# Reshaping an antibody against a Bacillota regulator

A glycine sits within a helix of the target, a putative transcriptional regulator from Bacillota. Having no side chain, it leaves an opening among leucines and charged residues, and this surface is the site for an antibody Fv.

Target: MDTQMKKGILEMCILYRLKDKELYGYELMKSIRQVFPDVYEGSIYTILRRLNATGHTQITPKKSVTGPDRKYYSLTPAGLEYLGQMLAEWKEILDSVSALGIQI

Starting antibody: VH: EVQLVQSGAEVKKPGASVKVSCKASGYTFTNFYIHWVRQAPGQGLEWIGGINPKSGRTVYRRKFQGRVTMTADTSTSTVYMELSSLRSEDTAVYYCARYNYILGLPVWGQGTLVTVSS VL: DVQVTQSPSSLSASVGDRVTITCRSSQSLQNIFGGIHLSWYLHKPGKAPQLLIYEASKRASGVPDRFSGSGSGTDFTLTISSLQPEDFATYYCMQSPRYPYTFGQGTKVEIK

Structure prediction before any mutation:
Amino acid sequence: MDTQMKKGILEMCILYRLKDKELYGYELMKSIRQVFPDVYEGSIYTILRRLNATGHTQITPKKSVTGPDRKYYSLTPAGLEYLGQMLAEWKEILDSVSALGIQI
Amino acid sequence: EVQLVQSGAEVKKPGASVKVSCKASGYTFTNFYIHWVRQAPGQGLEWIGGINPKSGRTVYRRKFQGRVTMTADTSTSTVYMELSSLRSEDTAVYYCARYNYILGLPVWGQGTLVTVSS
Amino acid sequence: DVQVTQSPSSLSASVGDRVTITCRSSQSLQNIFGGIHLSWYLHKPGKAPQLLIYEASKRASGVPDRFSGSGSGTDFTLTISSLQPEDFATYYCMQSPRYPYTFGQGTKVEIK
């Protein structure tokens, strides 16, 4: 799979996990790696940093009884818009593949 | 601010064509489909079709197939809808709207009244 | 084609009333990931439609919290908890992304 395509899919999956809920960054990273075990933790955090820097996510620190504040991620309005774009592009690909008779 | 600005009202005779423009601003034009929806007097909203500005791919509701043509001009960030062989029942306000897979139709143009009368 | 049907076609209400509008789909609008492809719009004559609710239950940006949506599968509800003067309008549900996109026939909310 092309490296650029794989990055786009991971980014889409991360945004989708945040679509309905705010998530602690460590738990978000773990849930992605359960599906994509070959993806490094650092790569996921790099994507998270980029999404925040581009205004697609926001970070809310929350207090922790046993350690430093936890970073919780959620989508901004721009992030929801960007996710909608990526899902539409992905759907077009799937419809085209199905039109060729490929059943997965 | 995301905006869709449409061309002005049109009066046409039966059998003529009309071409309505929809100029987009405030976002990357090629990233989202533009769809067209109309409302005839006393009627509900009716989806006409849509265009992917990146590829030019179109989808049309069956009843308009053969009479409607949608095009996009990426250099002006403008979508056009042309409806031919006009009939009196095509009298309606025509809206363009930007589609988002999650949100539906969050952004609409102001509407263009097309009146078809003899 | 996916048909969506609204009820009632019209209703009369007073400011402060609770208003409920239903939308029924001929096919499930819930995808395998739990996403729901049903949106609600407000439309006044001379103005563009305005998105109120997306994914059956989520308010669009800037929409007052008196508007709420609920439902899953084929049965959906829009509720206005305390009707305001600016809420007298026609309301539409819409399904997407299955072509053709289809709107309900509309529900006109009028002053009693």

All structures and outcomes here are computed, so treat them as plausible predictions that no experiment has checked. H: and L: mark the antibody's heavy and light chains, and target residues have no prefix. Numbering is sequential along each chain. Each design is built from and compared with the current lead, initially the starting antibody.

## Design 1: H:L103F

What happens when a leucine in CDR-H3 becomes phenylalanine?

Prediction: Predicted affinity is much higher. The leucine rests against L80, while the phenylalanine reaches both L80 and E81, probably covering the helix better with its broad ring. H:I102 also gains contact with K19, although H:N31 loses its hydrogen bond to Q85 and L:Y54 its contact with L80. This becomes the current lead.

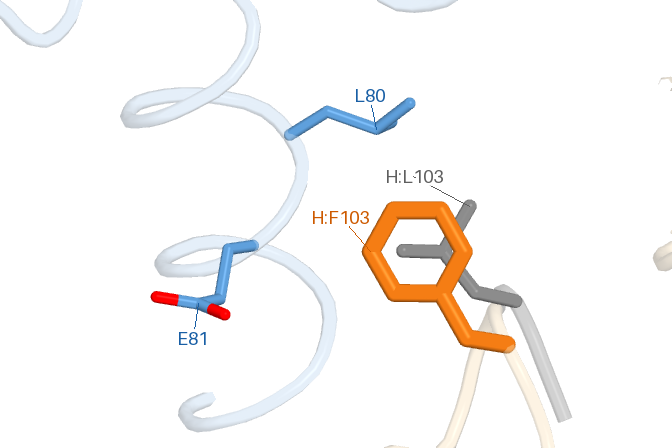
H:L103F beside L80 and E81, with the old side chain gray, the new one orange and target residues blue. The close-ups each come from a single predicted structure, whose polar contacts are dashed; the discussion ignores those that don't recur across predictions.

## Design 2: H:K54R

Does it matter whether this CDR-H2 position holds lysine or arginine?

Prediction: Predicted affinity is essentially unchanged. Lysine forms a salt bridge with E89, whereas arginine only grazes it despite having the same charge. A new contact between L:F33 and L87 may compensate. The current lead keeps lysine.

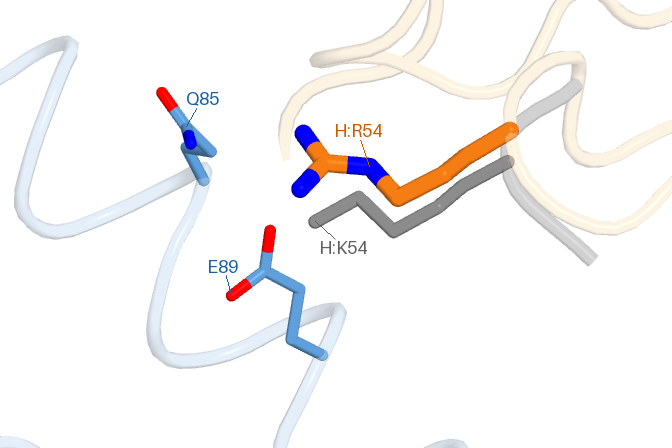
H:K54R with target residues Q85 and E89.

## Design 3: H:Y33S and L:Y99K

What follows when tyrosines in CDR-H1 and CDR-L3 become serine and lysine, respectively?

Prediction: The pair is predicted to boost binding. H:Y33 lies against A88 and E92, hydrogen bonding to E92 and the A88 backbone. Serine gives all this up, and H:R57 stops leaning on E92. On the light chain, a tyrosine that skims K91 and D95 gives way to a lysine that forms a salt bridge with D95.

The new charge pair might outweigh the losses, but neither replacement is tested alone, so neither can take the credit. Both enter the current lead.

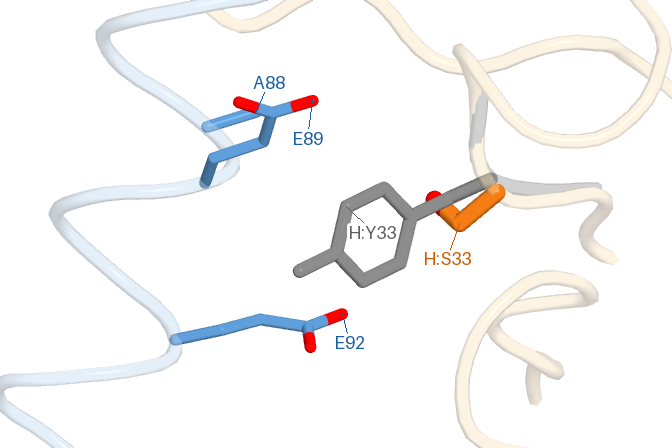
H:Y33S with target residues A88, E89 and E92.

## Design 4: H:N100S

How does a shorter polar side chain fare in CDR-H3?

Prediction: Predicted affinity decreases sharply. Asparagine hydrogen bonds to the E81 backbone and fits against G84, which serine hardly reaches. The H:R57 hydrogen bond to S96 and the H:F103 contact with E81 also disappear. Serine seems too short to use the access to the backbone that glycine offers. Asparagine stays.

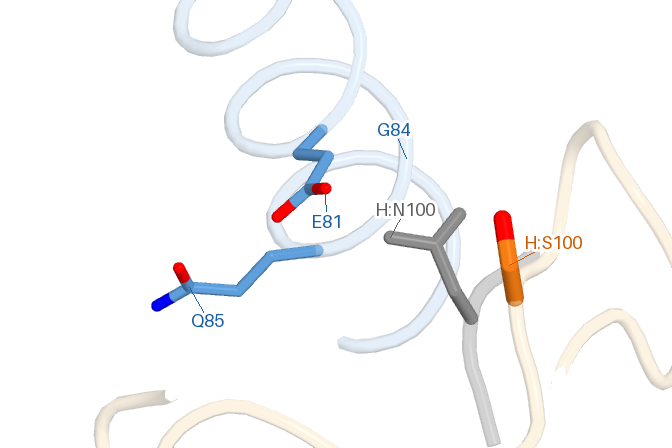
H:N100S with target residues E81, G84 and Q85.

## Design 5: H:Y101F

What does removing the hydroxyl from this CDR-H3 tyrosine do?

Prediction: Predicted affinity holds steady. Either ring lies across G84, L87, A88 and K91, suggesting that this largely nonpolar patch has little use for the hydroxyl. The current lead retains tyrosine.

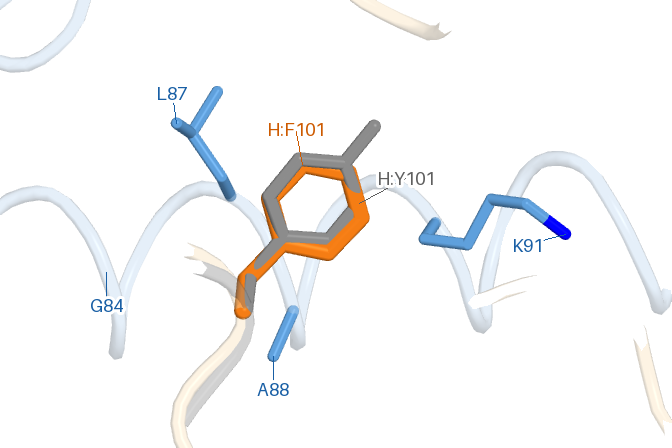
H:Y101F with target residues G84, L87, A88 and K91.

## Design 6: H:N52P and H:Y101R

What comes of combining proline in CDR-H2 with arginine in CDR-H3?

Prediction: The combination is predicted to diminish binding greatly. In the current lead, H:N52 touches and hydrogen bonds to E92, while H:Y101 covers the patch from G84 to K91. The variant cannot be placed reliably on the target, so its contacts are unknown.

Proline lacks asparagine's hydrogen-bonding amide and restricts the backbone, and arginine puts a flexible, charged group where a ring was. Either or both could be responsible, and neither is kept.

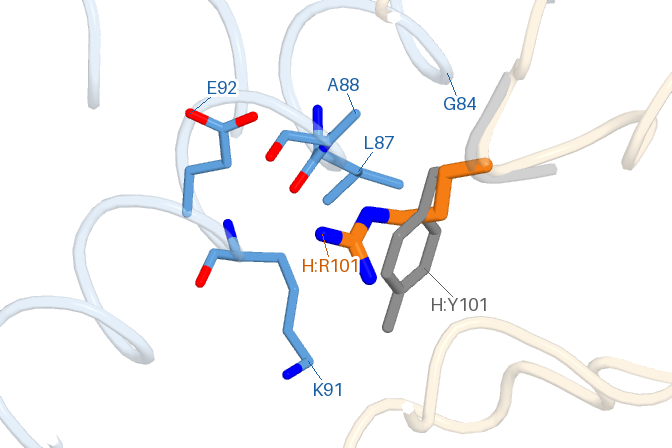
H:Y101R, laid onto the earlier design's pose, with target residues G84, L87, A88, K91 and E92.

## Design 7: L:Y54F

How does phenylalanine compare with tyrosine at this framework position?

Prediction: Predicted affinity is about the same. Both rings meet L80, whose nonpolar side chain offers a hydroxyl no hydrogen bond. The replacement is not carried forward.

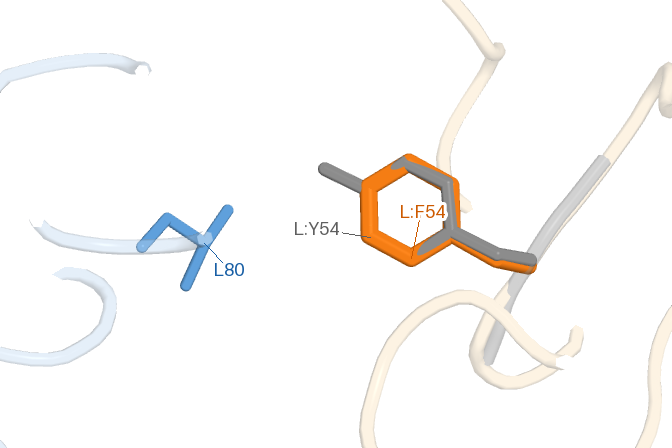
L:Y54F with target residue L80.

## Design 8: H:Y99S

What if another CDR-H3 tyrosine becomes serine?

Prediction: Predicted affinity is much lower. Tyrosine only brushes A88, serine makes no lasting target contact, and the salt bridge from L:K99 to D95 is lost. So faint a direct contact hardly explains the drop, and the ring may instead support the shape of the binding loops. Tyrosine stays.

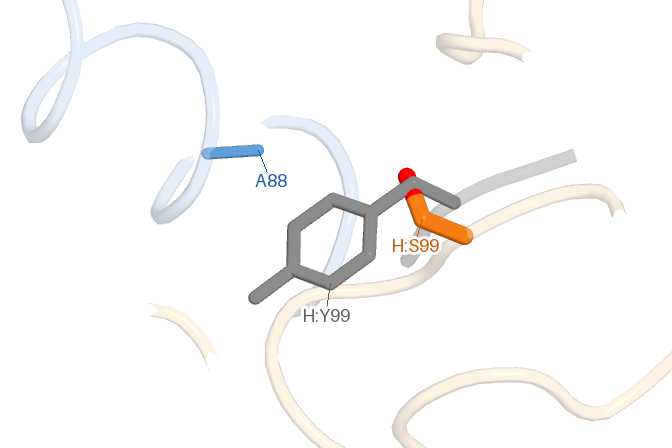
H:Y99S with target residue A88.

## Design 9: H:R57L

What is the effect of exchanging a CDR-H2 arginine for nonpolar leucine?

Prediction: Predicted affinity barely moves. Arginine hydrogen bonds to S96, while leucine settles against E92, apparently an even trade. The current lead keeps arginine.

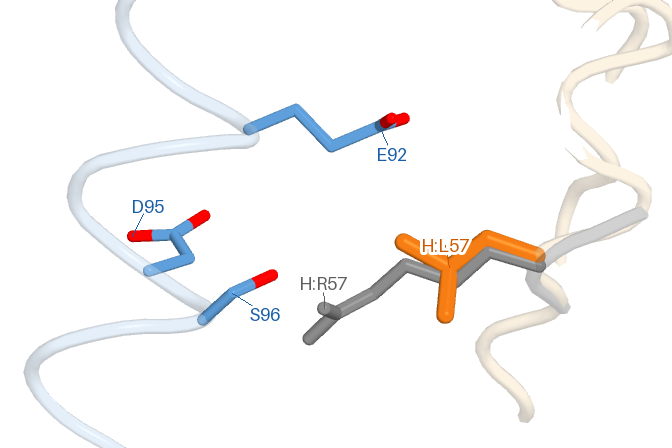
H:R57L with target residues E92, D95 and S96.

## Design 10: H:F103L

What happens if this CDR-H3 position returns to leucine?

Prediction: Predicted affinity decreases. Leucine still meets L80 but no longer reaches E81. Close contact is also lost between H:F32 and E81, H:N52 and E92, and H:I102 and K19. Together with design 1, this suggests that the ring helps seat its neighbours as well as covering more surface. Phenylalanine remains.

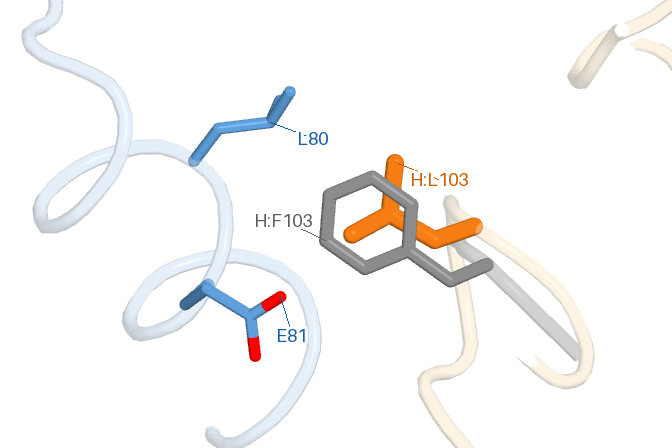
H:F103L with target residues L80 and E81.

## Design 11: L:H37S

How does serine fare in place of a CDR-L1 histidine?

Prediction: Predicted affinity increases. Neither residue has a persistent contact with the target, so the effect is probably indirect. L:I32 and L:F33 now rest against K91, and H:R57 against E92, while L:K99 loses its salt bridge with D95. The smaller side chain may let CDR-L1 settle closer to the helix. This design becomes the current lead.

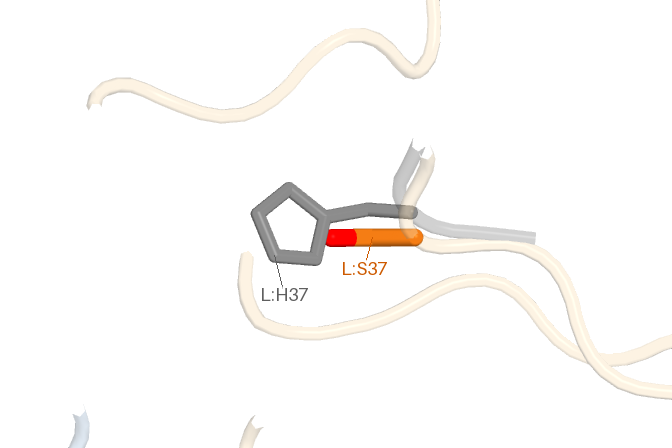
L:H37S, with no target residue near enough to be drawn.

## Design 12: H:S55H

What does a histidine do in place of this CDR-H2 serine?

Prediction: Predicted affinity stays level. Serine only skims E92, and histidine forms a hydrogen bond with it. However, H:R57 loses its contact with the same glutamate, which may cancel the gain. Serine is retained.

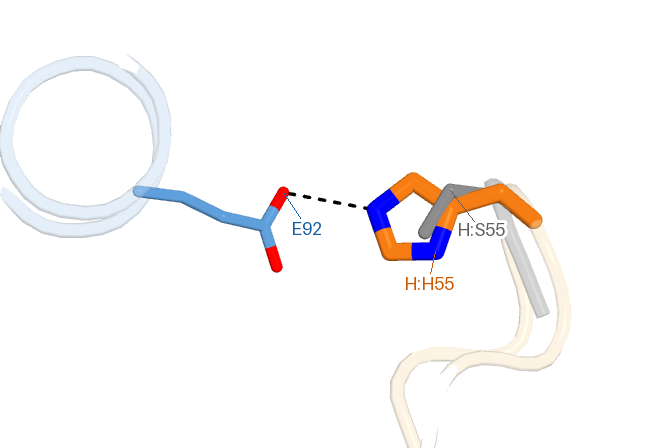
H:S55H with target residue E92.

## Design 13: L:Y54G

How does glycine compare with the framework tyrosine?

Prediction: Predicted affinity decreases steeply. The contact with L80 vanishes, as do those of H:F32 with E81 and H:R57 with E92, and the salt bridge from H:K54 to E89. New contacts form from L:F33 to L94, and from L:E55 and L:K58 to K19.

Since phenylalanine is tolerated here, the ring is probably what matters, though glycine may also loosen the backbone. The current lead keeps tyrosine.

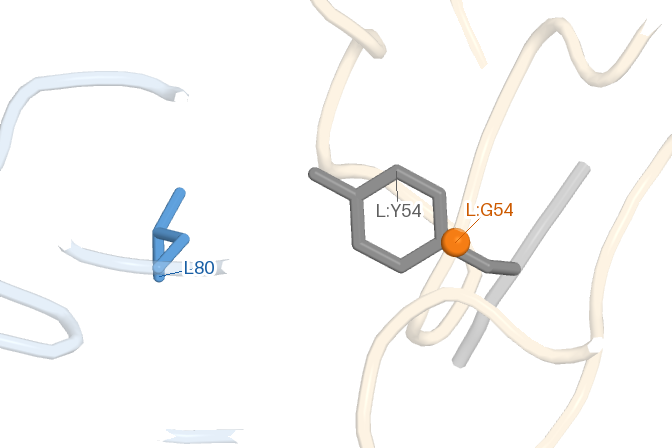
L:Y54G with target residue L80.

## Design 14: H:N31T

What changes when a CDR-H1 asparagine becomes threonine?

Prediction: Predicted affinity is similar. Both small polar residues lie against Q85. The H:K54 salt bridge with E89 and the H:R57 contact with E92 drop out at little apparent cost. Asparagine stays.

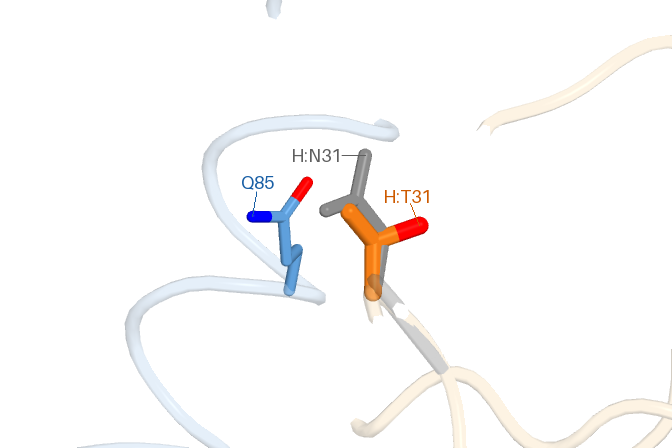
H:N31T with target residue Q85.

## Design 15: L:F33I

What if a CDR-L1 aromatic ring becomes a branched aliphatic side chain?

Prediction: Predicted affinity shows no clear change. Phenylalanine touches L87, W90 and K91, whereas isoleucine touches Y16, K19 and L87. Both hydrogen bond to Y16 through their backbone. The surface seems to offer a hydrophobic residue more than one resting place. Phenylalanine is kept.

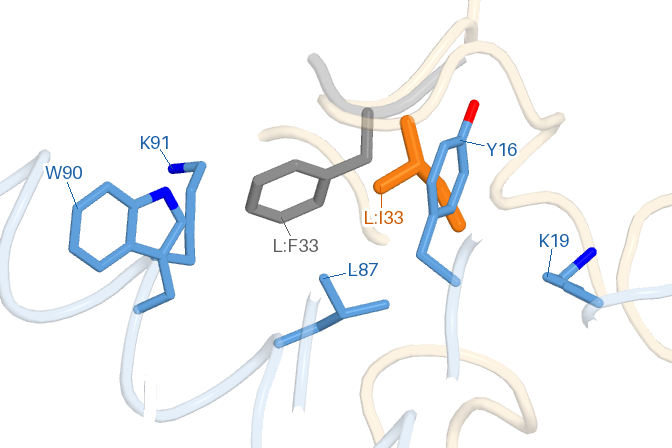
L:F33I with target residues Y16, K19, L87, W90 and K91.

## Design 16: L:P97K

What follows from replacing a CDR-L3 proline with lysine?

Prediction: The replacement is predicted to leave binding much as it is. Proline makes only glancing contact with K91, and lysine finds no regular target partner, though L:F33 gains contact with L94. The position appears peripheral, and proline remains.

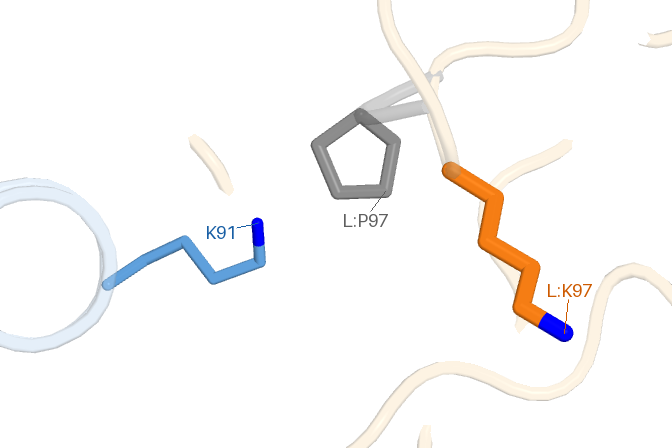
L:P97K with target residue K91.

## Design 17: H:Y101D

How does a negatively charged aspartate fare in place of this CDR-H3 tyrosine?

Prediction: Predicted affinity is lower. Aspartate keeps tyrosine's contacts with G84, L87 and A88, adds a backbone-to-backbone hydrogen bond with G84, and meets K91 through a salt bridge. K91 also gains hydrogen bonds with H:Y99, L:Y101 and the backbone of L:S96, while H:R57 loses contact with E92.

Burying charged groups means stripping water from them. That cost, along with the loss of the broad ring, probably outweighs the new bonds. Tyrosine stays.

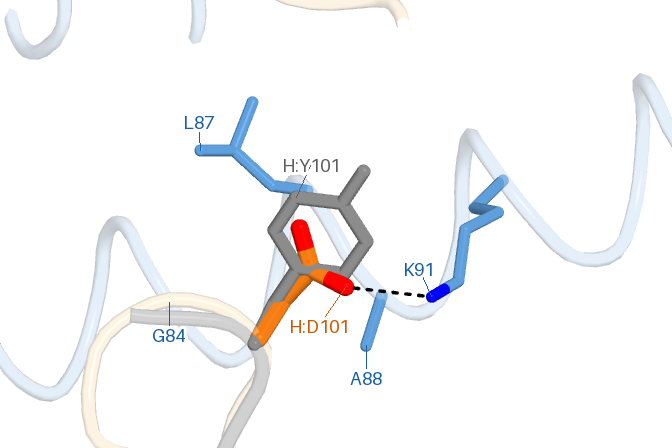
H:Y101D with target residues G84, L87, A88 and K91.

## The resulting antibody

Design 11 is the best overall. It carries H:Y33S, H:L103F, L:H37S and L:Y99K, and its predicted affinity is much higher than that of the starting antibody, with a confidently modelled interface.

Final antibody: VH: EVQLVQSGAEVKKPGASVKVSCKASGYTFTNFSIHWVRQAPGQGLEWIGGINPKSGRTVYRRKFQGRVTMTADTSTSTVYMELSSLRSEDTAVYYCARYNYIFGLPVWGQGTLVTVSS VL: DVQVTQSPSSLSASVGDRVTITCRSSQSLQNIFGGISLSWYLHKPGKAPQLLIYEASKRASGVPDRFSGSGSGTDFTLTISSLQPEDFATYYCMQSPRKPYTFGQGTKVEIK

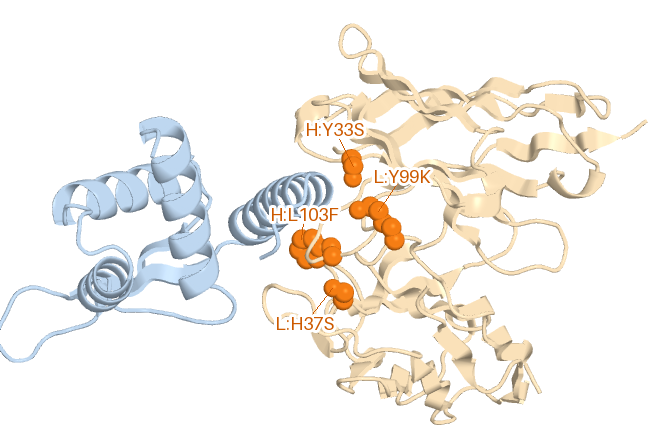
The whole final complex, with the target pale blue, the antibody pale orange and side chains that differ from the start as orange spheres.

## What this target wants from a binder

The predictions favor close, mostly nonpolar coverage of the helix around G84, led by CDR-H3. They favor asparagine at H:100 to reach the E81 backbone, tyrosine or phenylalanine at H:101, and phenylalanine at H:103 over L80 and E81. An aromatic ring at L:54 also covers L80. H:I102 lies across the neighbouring leucines, and salt bridges join H:R98 to E81, L:E55 to K19 and L:K58 to D20, though no replacement tests these positions.

Behind the interface, the predictions prefer tyrosine to serine at H:99 and serine to histidine at L:37, possibly because of loop shape. Serine at H:33 and lysine at L:99 are favored as a pair, although the D95 salt bridge is absent from the final model. L:33 accepts either hydrophobic residue tried, and H:31, H:54, H:55, H:57 and L:97 each tolerate a replacement without predicted gain.

The predictions argue against shrinking H:Y99, H:N100 or H:F103, removing the ring at L:54, placing aspartate at H:101, or combining H:N52P with H:Y101R. On this surface, they favor keeping a well-seated ring at the centre over trading it for extra polar bonds.